The target is a phospholipid scramblase-related protein from Nocardioidaceae, or possibly one domain of it. Its site combines two loops, the strands beside them and a helix near the C-terminus, and the binder is a 122-residue nanobody. Every structure and binding outcome here comes from computation rather than experiment.

Target: MQKIEVASIAGGADLAILSEPVLVINQKGKLVELRAEYAIYDRNGLQVAAVRGKRLSSRMQVVDMEGRPLFDLRRESNLLTSKVVVADEYGGKTGRIVPSMNPNKKDRRFKLEDAGNKLIGAVHSDDRGRHRDFHVQDTGGSVVARITKTRASLAKELFTKGDNYVVEFPGHVTGPLRLLSIAAALVVDTAFHQR

Starting design: QVQLQESGGGSVQAGGSLTLSCAASGYSISRYNTGWFRQAPGKENEGVAAISAIDGSTTYADSVKGRFTISRDNAKDTVYLRMNSLKPEDTAIYYCASARPEEFWAGNYPYWGQGTQVTVSS

This is the structural model for those sequences.
């Protein structure tokens, strides 16, 4: 029981976060726990991951329920740009989330790039800047994920407080684009969390 | 509500100077990061210069470093972009944008002005 676990985390094999058709990301209220900013659930309300690190910190780490790293988000930024590098559990770069700074294209919010900085997808707003509905598409225009901010609809069975982001995968997206889609839900929450 | 209004754009010969202004209303600019961005026809938007709410530190794109200066006047809630030694490649629509430091984490500026045209002729 040795090399298969290593490959399966990055490859999307047996881990729920890499295979579930629906993930629910819940930010625990304004009382911030020192060890977790978000909890990630499957559609049945089973917690499958946690996110450590404050929203304004340079790093958020996604861990399983035993505290083992799954992937992390690291901000590479200055005041003119703020790129988020996504790395696997071994620190290997999986890709980047790069803001779209175009006031005339309000529906495209982020570009998704692979480890070599090649474009592999994009995050689009579906609600004209209200920041509640997004989709992720690959370079061919296929929708690989939908990200929806909801106050209670799916989360009612979970009895969780605060806002939720529901991430739905209508197909079988795997690899870097799967991870970047999950990371994008965290990025859109931090980018558009209006006070 | 947060609002930004750019002014000071226009046409100038290469080597000339312009100063753009970004007047803010609905907030104090001392609490927000402010950036200048530009978009030339057919190009993606690019960052030009920014000033930090927290410590007033400045950041410049390499293409404008040494030629452009960002500054702010907190009493007037106005941010300035002083542009010297202008080149034809500086021709663009210039936008100011602002974000609270906590909103900046993902690199997006949620509040944008309408833009002001700068044209540099050779």
């Amino acid at each position: 029981m040795q090399k298969i676990e290593v490959a399966s985390i990055a490859g999307g094999a047996d881990l729920a976060i890499l295979s579930e058709p629906v993930l629910v990301i819940n930010q625990k209220g304004k009382l911030v726990e020192l060890r977790a900013e978000y909890a990630i659930y499957d559609r049945n309300g089973l917690q499958v991951a946690a996110v450590r690190g404050k929203r304004l910190s340079s790093r958020m780490q996604v861990v399983d329920m035993e505290g083992r790293p799954l992937f992390d988000l690291r901000r590479e930024s200055n005041l003119l740009t703020s790129k988020v590098v996504v790395a696997d559990e071994y620190g290997g770069k999986t890709g980047r989330i790069v803001p779209s700074m175009n006031p005339n294209k309000k529906d495209r919010r982020f570009k998704l790039e692979d480890a070599g900085n090649k474009l592999i997808g994009a995050v689009h707003s579906d609600d004209r800047g209200r920041h509640r509905d997004f989709h992720v598409q690959d370079t061919g225009g296929s929708v690989v994920a939908r990200i929806t901010k909801t106050r209670a609809s799916l989360a009612k069975e979970l009895f969780t407080k605060g806002d939720n982001y529901v991430v739905e995968f209508p197909g079988h997206v795997t690899g870097p684009l799967r991870l970047l889609s999950i990371a994008a839900a965290l990025v859109v929450d931090t980018a558009f969390h209006q006070r | 509500q947060v609002q930004l209004q750019e002014s000071g754009g226009g046409s100038v010969q290469a080597g000339g100077s312009l100063t753009l202004s970004c007047a803010a209303s609905g907030y104090s600019i001392s609490r927000y990061n402010t950036g200048w961005f530009r978009q030339a026809p057919g190009k993606e938007n690019e960052g030009v210069a920014a000033i930090s709410a927290i410590d007033g530190s400045t950041t410049y794109a390499d293409s404008v470093k040494g030629r452009f200066t960002i500054s702010r006047d907190n009493a007037k809630d106005t941010v300035y972009l002083r542009m010297n030694s202008l080149k034809p490649e500086d021709t663009a629509i210039y936008y100011c944008a602002s974000a609270r430091p906590e909103e900046f984490w993902a690199g997006n500026y949620p509040y944008w002005g309408q833009g002001t045209q700068v044209t540099v002729s050779s």

Numbering runs sequentially along each chain, not by an antibody scheme. At the start, the binder's N33, A50 and T59 meet the target loop carrying L79 and L80, while framework residues F37, N45 and W112 lie against target M101. Binder E44 forms a salt bridge with target K111, and CDR3 reaches across the strands to the helix.

The first mutant is A50L+W105Y, and its predicted binding goes down. In the starting design, A50 in CDR2 rests on target L79 and L80, and W105 in CDR3 covers a patch including target L56, M60, V84 and V187. The mutant has no reliable pose, so its contacts cannot show which mutation is responsible.

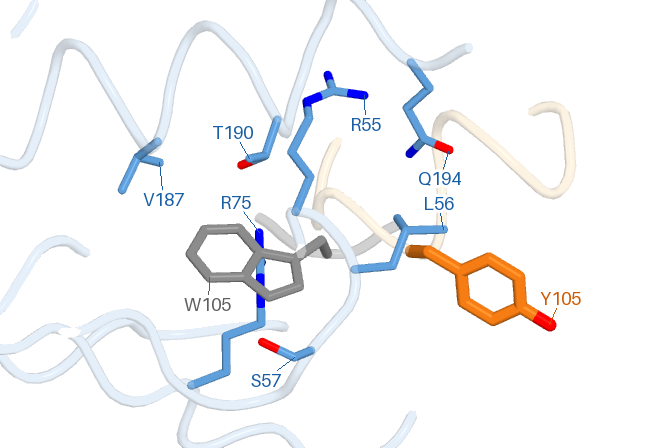
W105Y near target R55, L56 and R75, with the old side chain gray, the new one orange and target residues blue. In every panel, a dashed line is a polar contact in that particular model; only those that persist from model to model count as bonds in the text.

With A106I applied, predicted binding is enhanced. The CDR3 alanine touches only target A191, whereas isoleucine reaches V84, P99 and F110 and makes a backbone hydrogen bond to S82. Binder W105 also gains a backbone hydrogen bond to target R75. The larger branched side chain probably fills a nonpolar hollow, and this mutant becomes the best design so far.

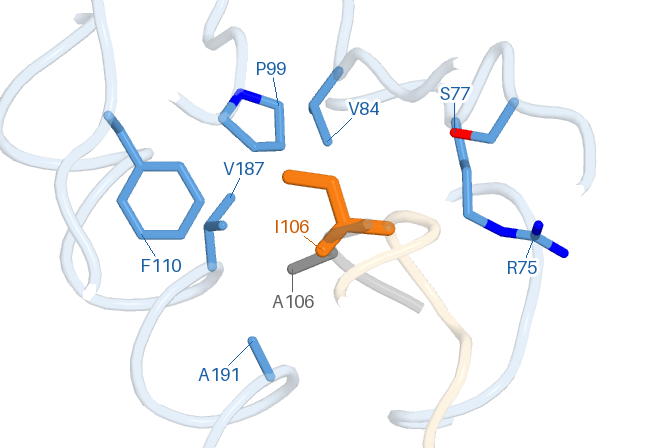
A106I among target V84, P99, F110 and A191.

The sequence containing R31S+W105Y is predicted to bind about as tightly as the best design so far. Position 31 in CDR1 makes no lasting contact either way. Tyrosine at 105 gives up target M60, V84 and V187 but keeps L56, R75, T190 and the hydrogen bonds, suggesting that the tryptophan's full reach is dispensable. Neither mutation is kept.

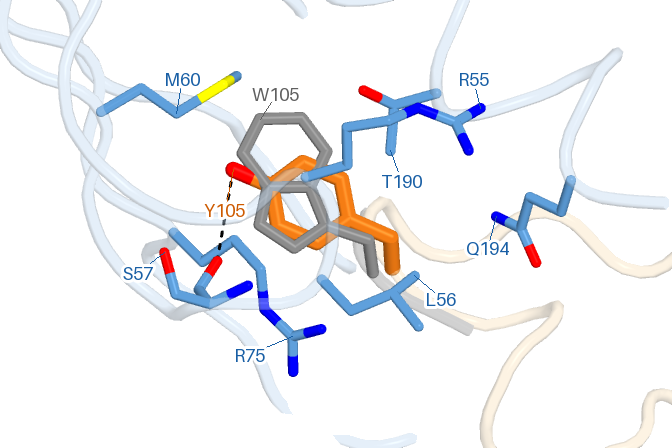
W105Y beside target L56, M60, R75 and T190.

For A50L alone, the predicted direction is downward. The alanine's fit against target L79 and L80 gives way to an uncertain pose. Leucine may be too bulky here, though no contacts are available to confirm it.

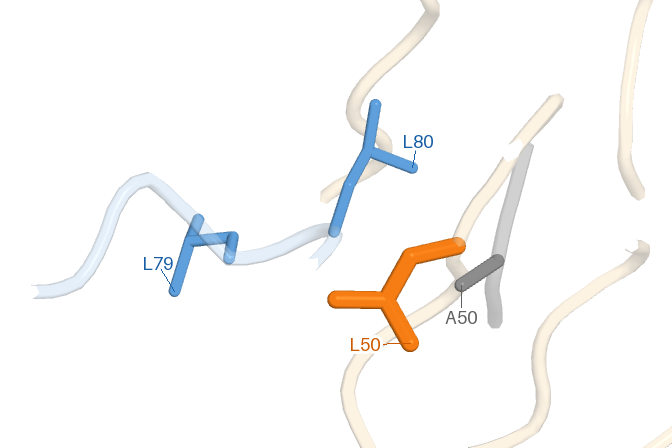
A50L next to target L79 and L80.

With E103R+N108I applied in CDR3, modelled binding is maintained. R103 leans on target Q194, which the glutamate only grazes. I108 settles against target P99, F110 and A191, but binder I106 loses P99, so the new packing may partly replace existing packing. The pair is not carried forward.

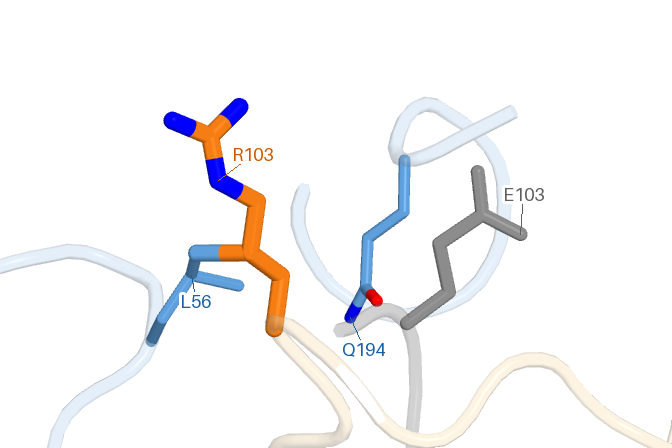
E103R near target L56 and Q194, with the old binder laid onto the new pose.

The F104W mutant is expected to bind with roughly unchanged tightness. This CDR3 position trades packing on target L79 for a glancing contact with R75. Binder W105 picks up target A191 but loses its backbone bond to R75, and I106 loses V84. The larger ring brings no evident benefit and is dropped.

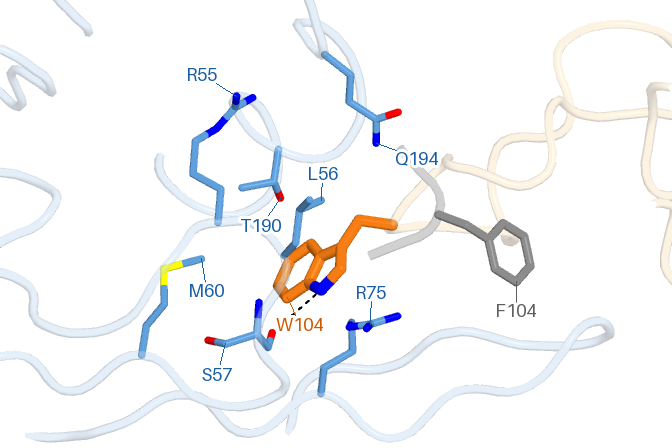
F104W with target R55, L56, R75 and T190.

S30K+F104Q moves predicted binding upward. Neither serine nor lysine at CDR1 position 30 holds a contact, and glutamine only brushes the target L79 that phenylalanine lies against. The contacts do not explain the gain, and neither mutation can be credited alone. Both join A106I in the best design so far.

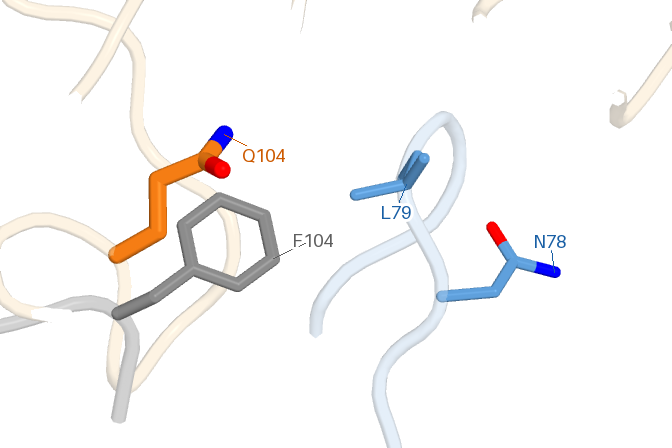
F104Q beside target N78 and L79.

With W105M+N108D+Y109S applied, predicted binding is reduced. The pose shifts, and M105 leaves the tryptophan's patch for target L80, T81, S82 and M101. Binder D108 forms a salt bridge with the target's R108, but S109 loses the tyrosine's hydrogen bond to the target L79 backbone, and I106 loses its S82 bond and P99 packing. The new charge pair apparently cannot pay for rearranging CDR3.

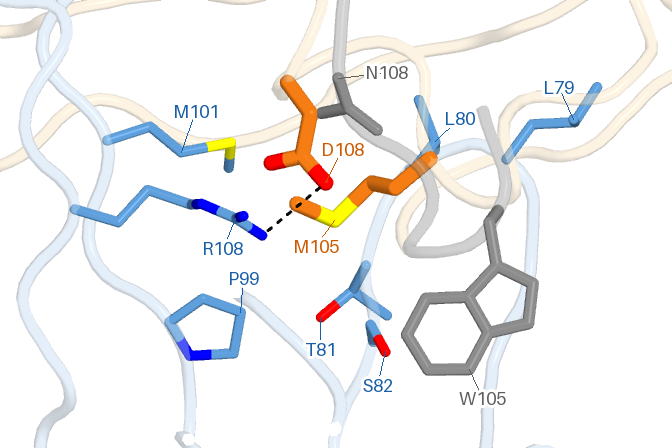
W105M and N108D near target L80, M101 and R108, with the old binder laid onto the new pose.

The sequence containing A50V+I106G is predicted to bind much more loosely, and it has no dependable pose. Valine adds bulk against target L79 and L80, while glycine removes the side chain lying on V84, P99 and F110. Either could plausibly do harm.

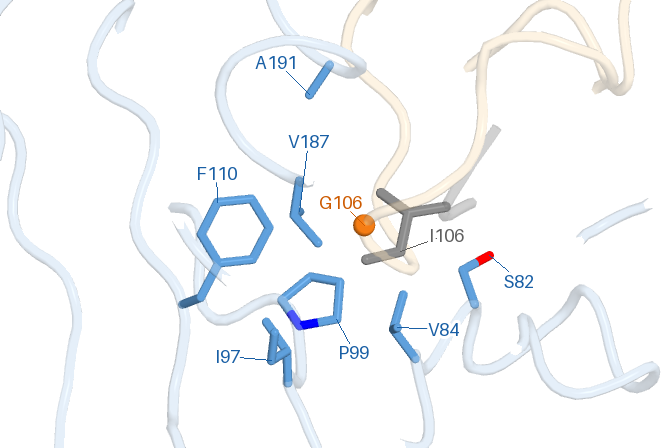
I106G among target V84, P99 and F110.

A50L returns, now alongside S30K+F104Q+A106I, and the computed direction is again downward. This time the contacts can be read: leucine keeps target L79 but loses L80, and binder N33 and Y109 both lose their contacts with L79. The extra bulk seems to displace this loop from its neighbors, so alanine stays.

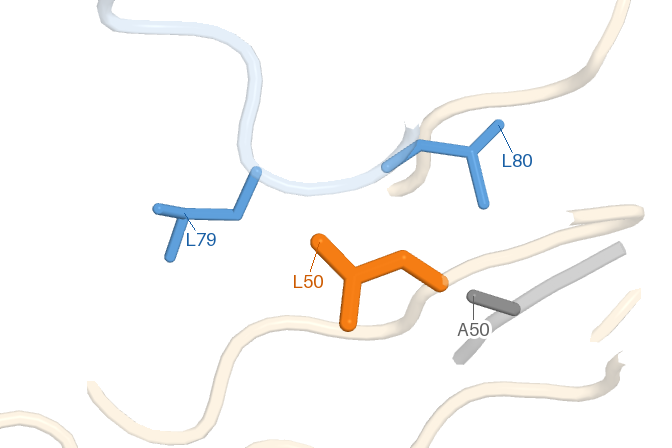
A50L with target L79 and L80.

With I106T applied, predicted binding is sharply reduced. Threonine sits on target T190 and A191, giving up V84, P99, F110 and the backbone bond to S82. Binder W105 also loses target V84 and V187. Threonine is branched like isoleucine but smaller and polar, which suggests that this hollow needs nonpolar bulk.

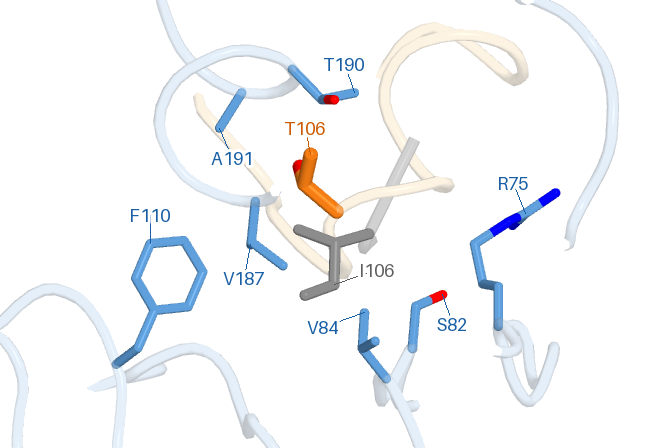
I106T near target V84, F110, T190 and A191.

The W105G+G107F+N108L mutant is predicted to bind far more tightly. G105 sheds the tryptophan's packing but retains the backbone bond to target R75. F107 exchanges glycine's backbone bond to target S82 for packing on P99, R108, F110, A191 and F192. L108 lies on target L80, T81, S82 and M101, where asparagine makes only faint contact.

Binder F37 also gains target L80, and Y109 adds packing on L79 and a backbone bond to target R108. CDR3 appears to profit from moving its nonpolar bulk into the space between the loops and helix. The three mutations share the credit and all enter the best design so far.

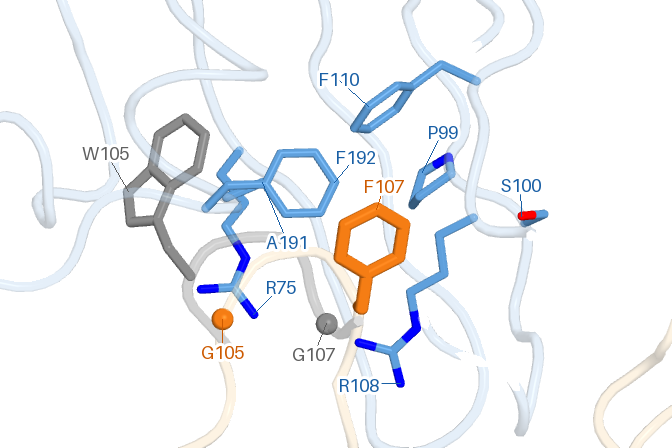
W105G and G107F with target R75, P99, F110, A191 and F192.

For A50F+T59I+Y109Q, predicted binding falls steeply. All three replaced residues touch the target's L79 and L80 loop, with Y109 supplying both packing and hydrogen bonding. No trustworthy pose emerges, so crowding in CDR2 and loss of the tyrosine remain unseparated possibilities.

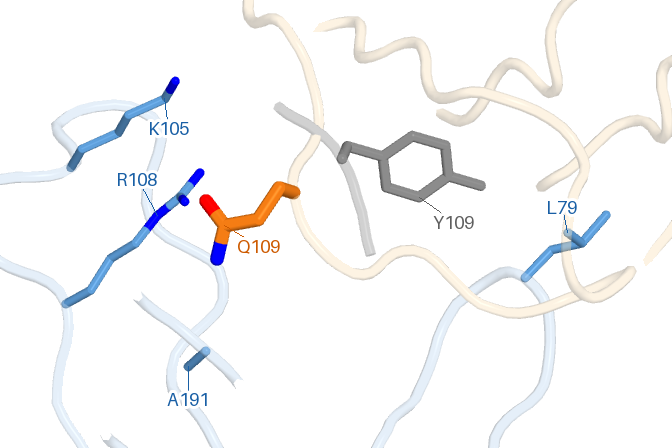
Y109Q near target L79 and R108, with the mutant laid onto the earlier design's pose.

With I106M+L108Y applied, modelled binding is greatly reduced. M106 leaves target P99 and F110, lying instead on S82, V187 and A191. Y108 abandons the leucine's site for the target's R108, and binder F37, Y109 and W112 lose packing on the two loops. Shape probably matters as well as hydrophobicity, though the two effects are not isolated.

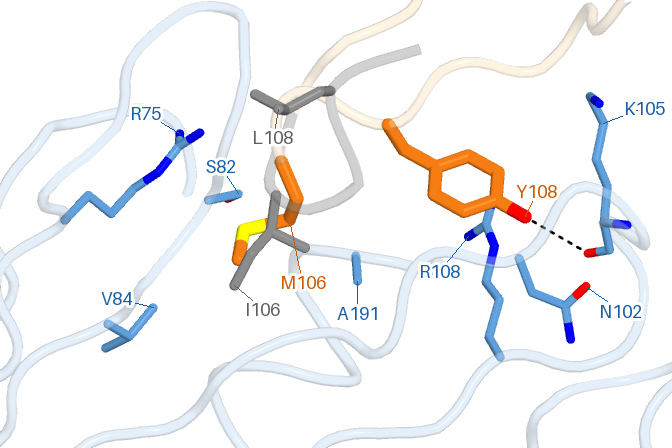
I106M and L108Y near target S82, R108 and A191.

The sequence containing F107A is predicted to bind more loosely. Alanine loses the ring's packing on target P99, R108, F110, A191 and F192 and only skims M101. Binder I106 also loses target F110, and Y109 its bond to target R108. This single mutation shows that F107 contributes in its own right, perhaps also by bracing its neighbors.

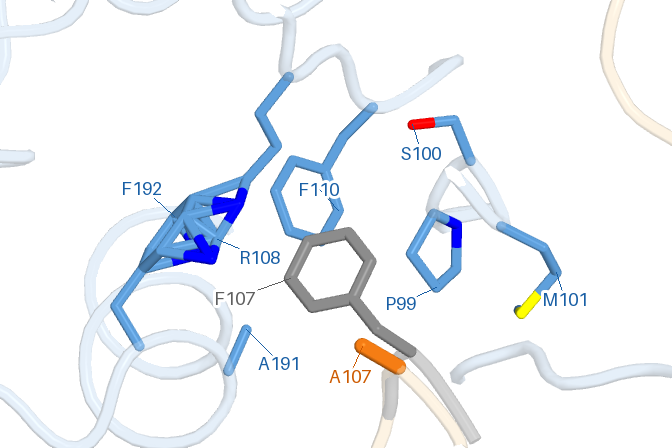
F107A among target P99, M101, F110 and F192.

The best design overall carries S30K+F104Q+W105G+A106I+G107F+N108L. It has a confidently modelled interface and is predicted to bind far better than the start.

Final design: QVQLQESGGGSVQAGGSLTLSCAASGYSIKRYNTGWFRQAPGKENEGVAAISAIDGSTTYADSVKGRFTISRDNAKDTVYLRMNSLKPEDTAIYYCASARPEEQGIFLYPYWGQGTQVTVSS

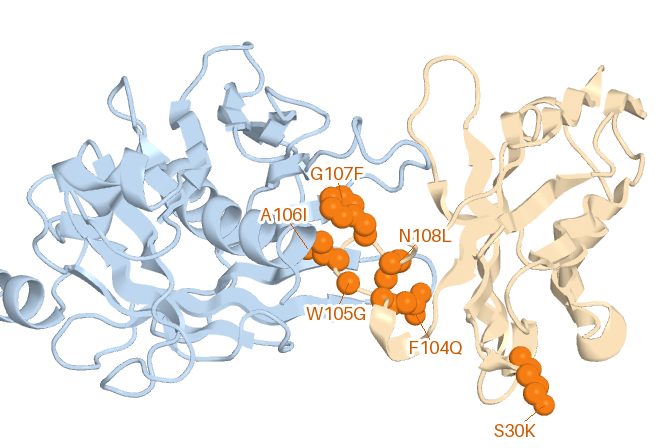
The final complex, with the target pale blue, the binder pale orange and side chains that differ from the start as orange spheres.

The predictions favor a CDR3 that packs nonpolar side chains against target P99, F110, A191 and F192, with isoleucine at binder position 106 and phenylalanine at 107. These two have the clearest individual support. Leucine at 108, against target L80 and M101, and glycine at 105 are supported only in combination with F107, and K30 and Q104 only as a pair.

Around this core, the favored design keeps backbone hydrogen bonds to target R75 and S82, tyrosine at binder position 109 against target L79, framework packing on M101 and P103, and the salt bridge from binder E44 to target K111. Binder position 50 is best left as alanine, since every mutant enlarging it is predicted to bind less well. The predictions also argue against a small or polar residue at 106, removing the ring at 107, and combinations that pull CDR3 away from P99 and F110.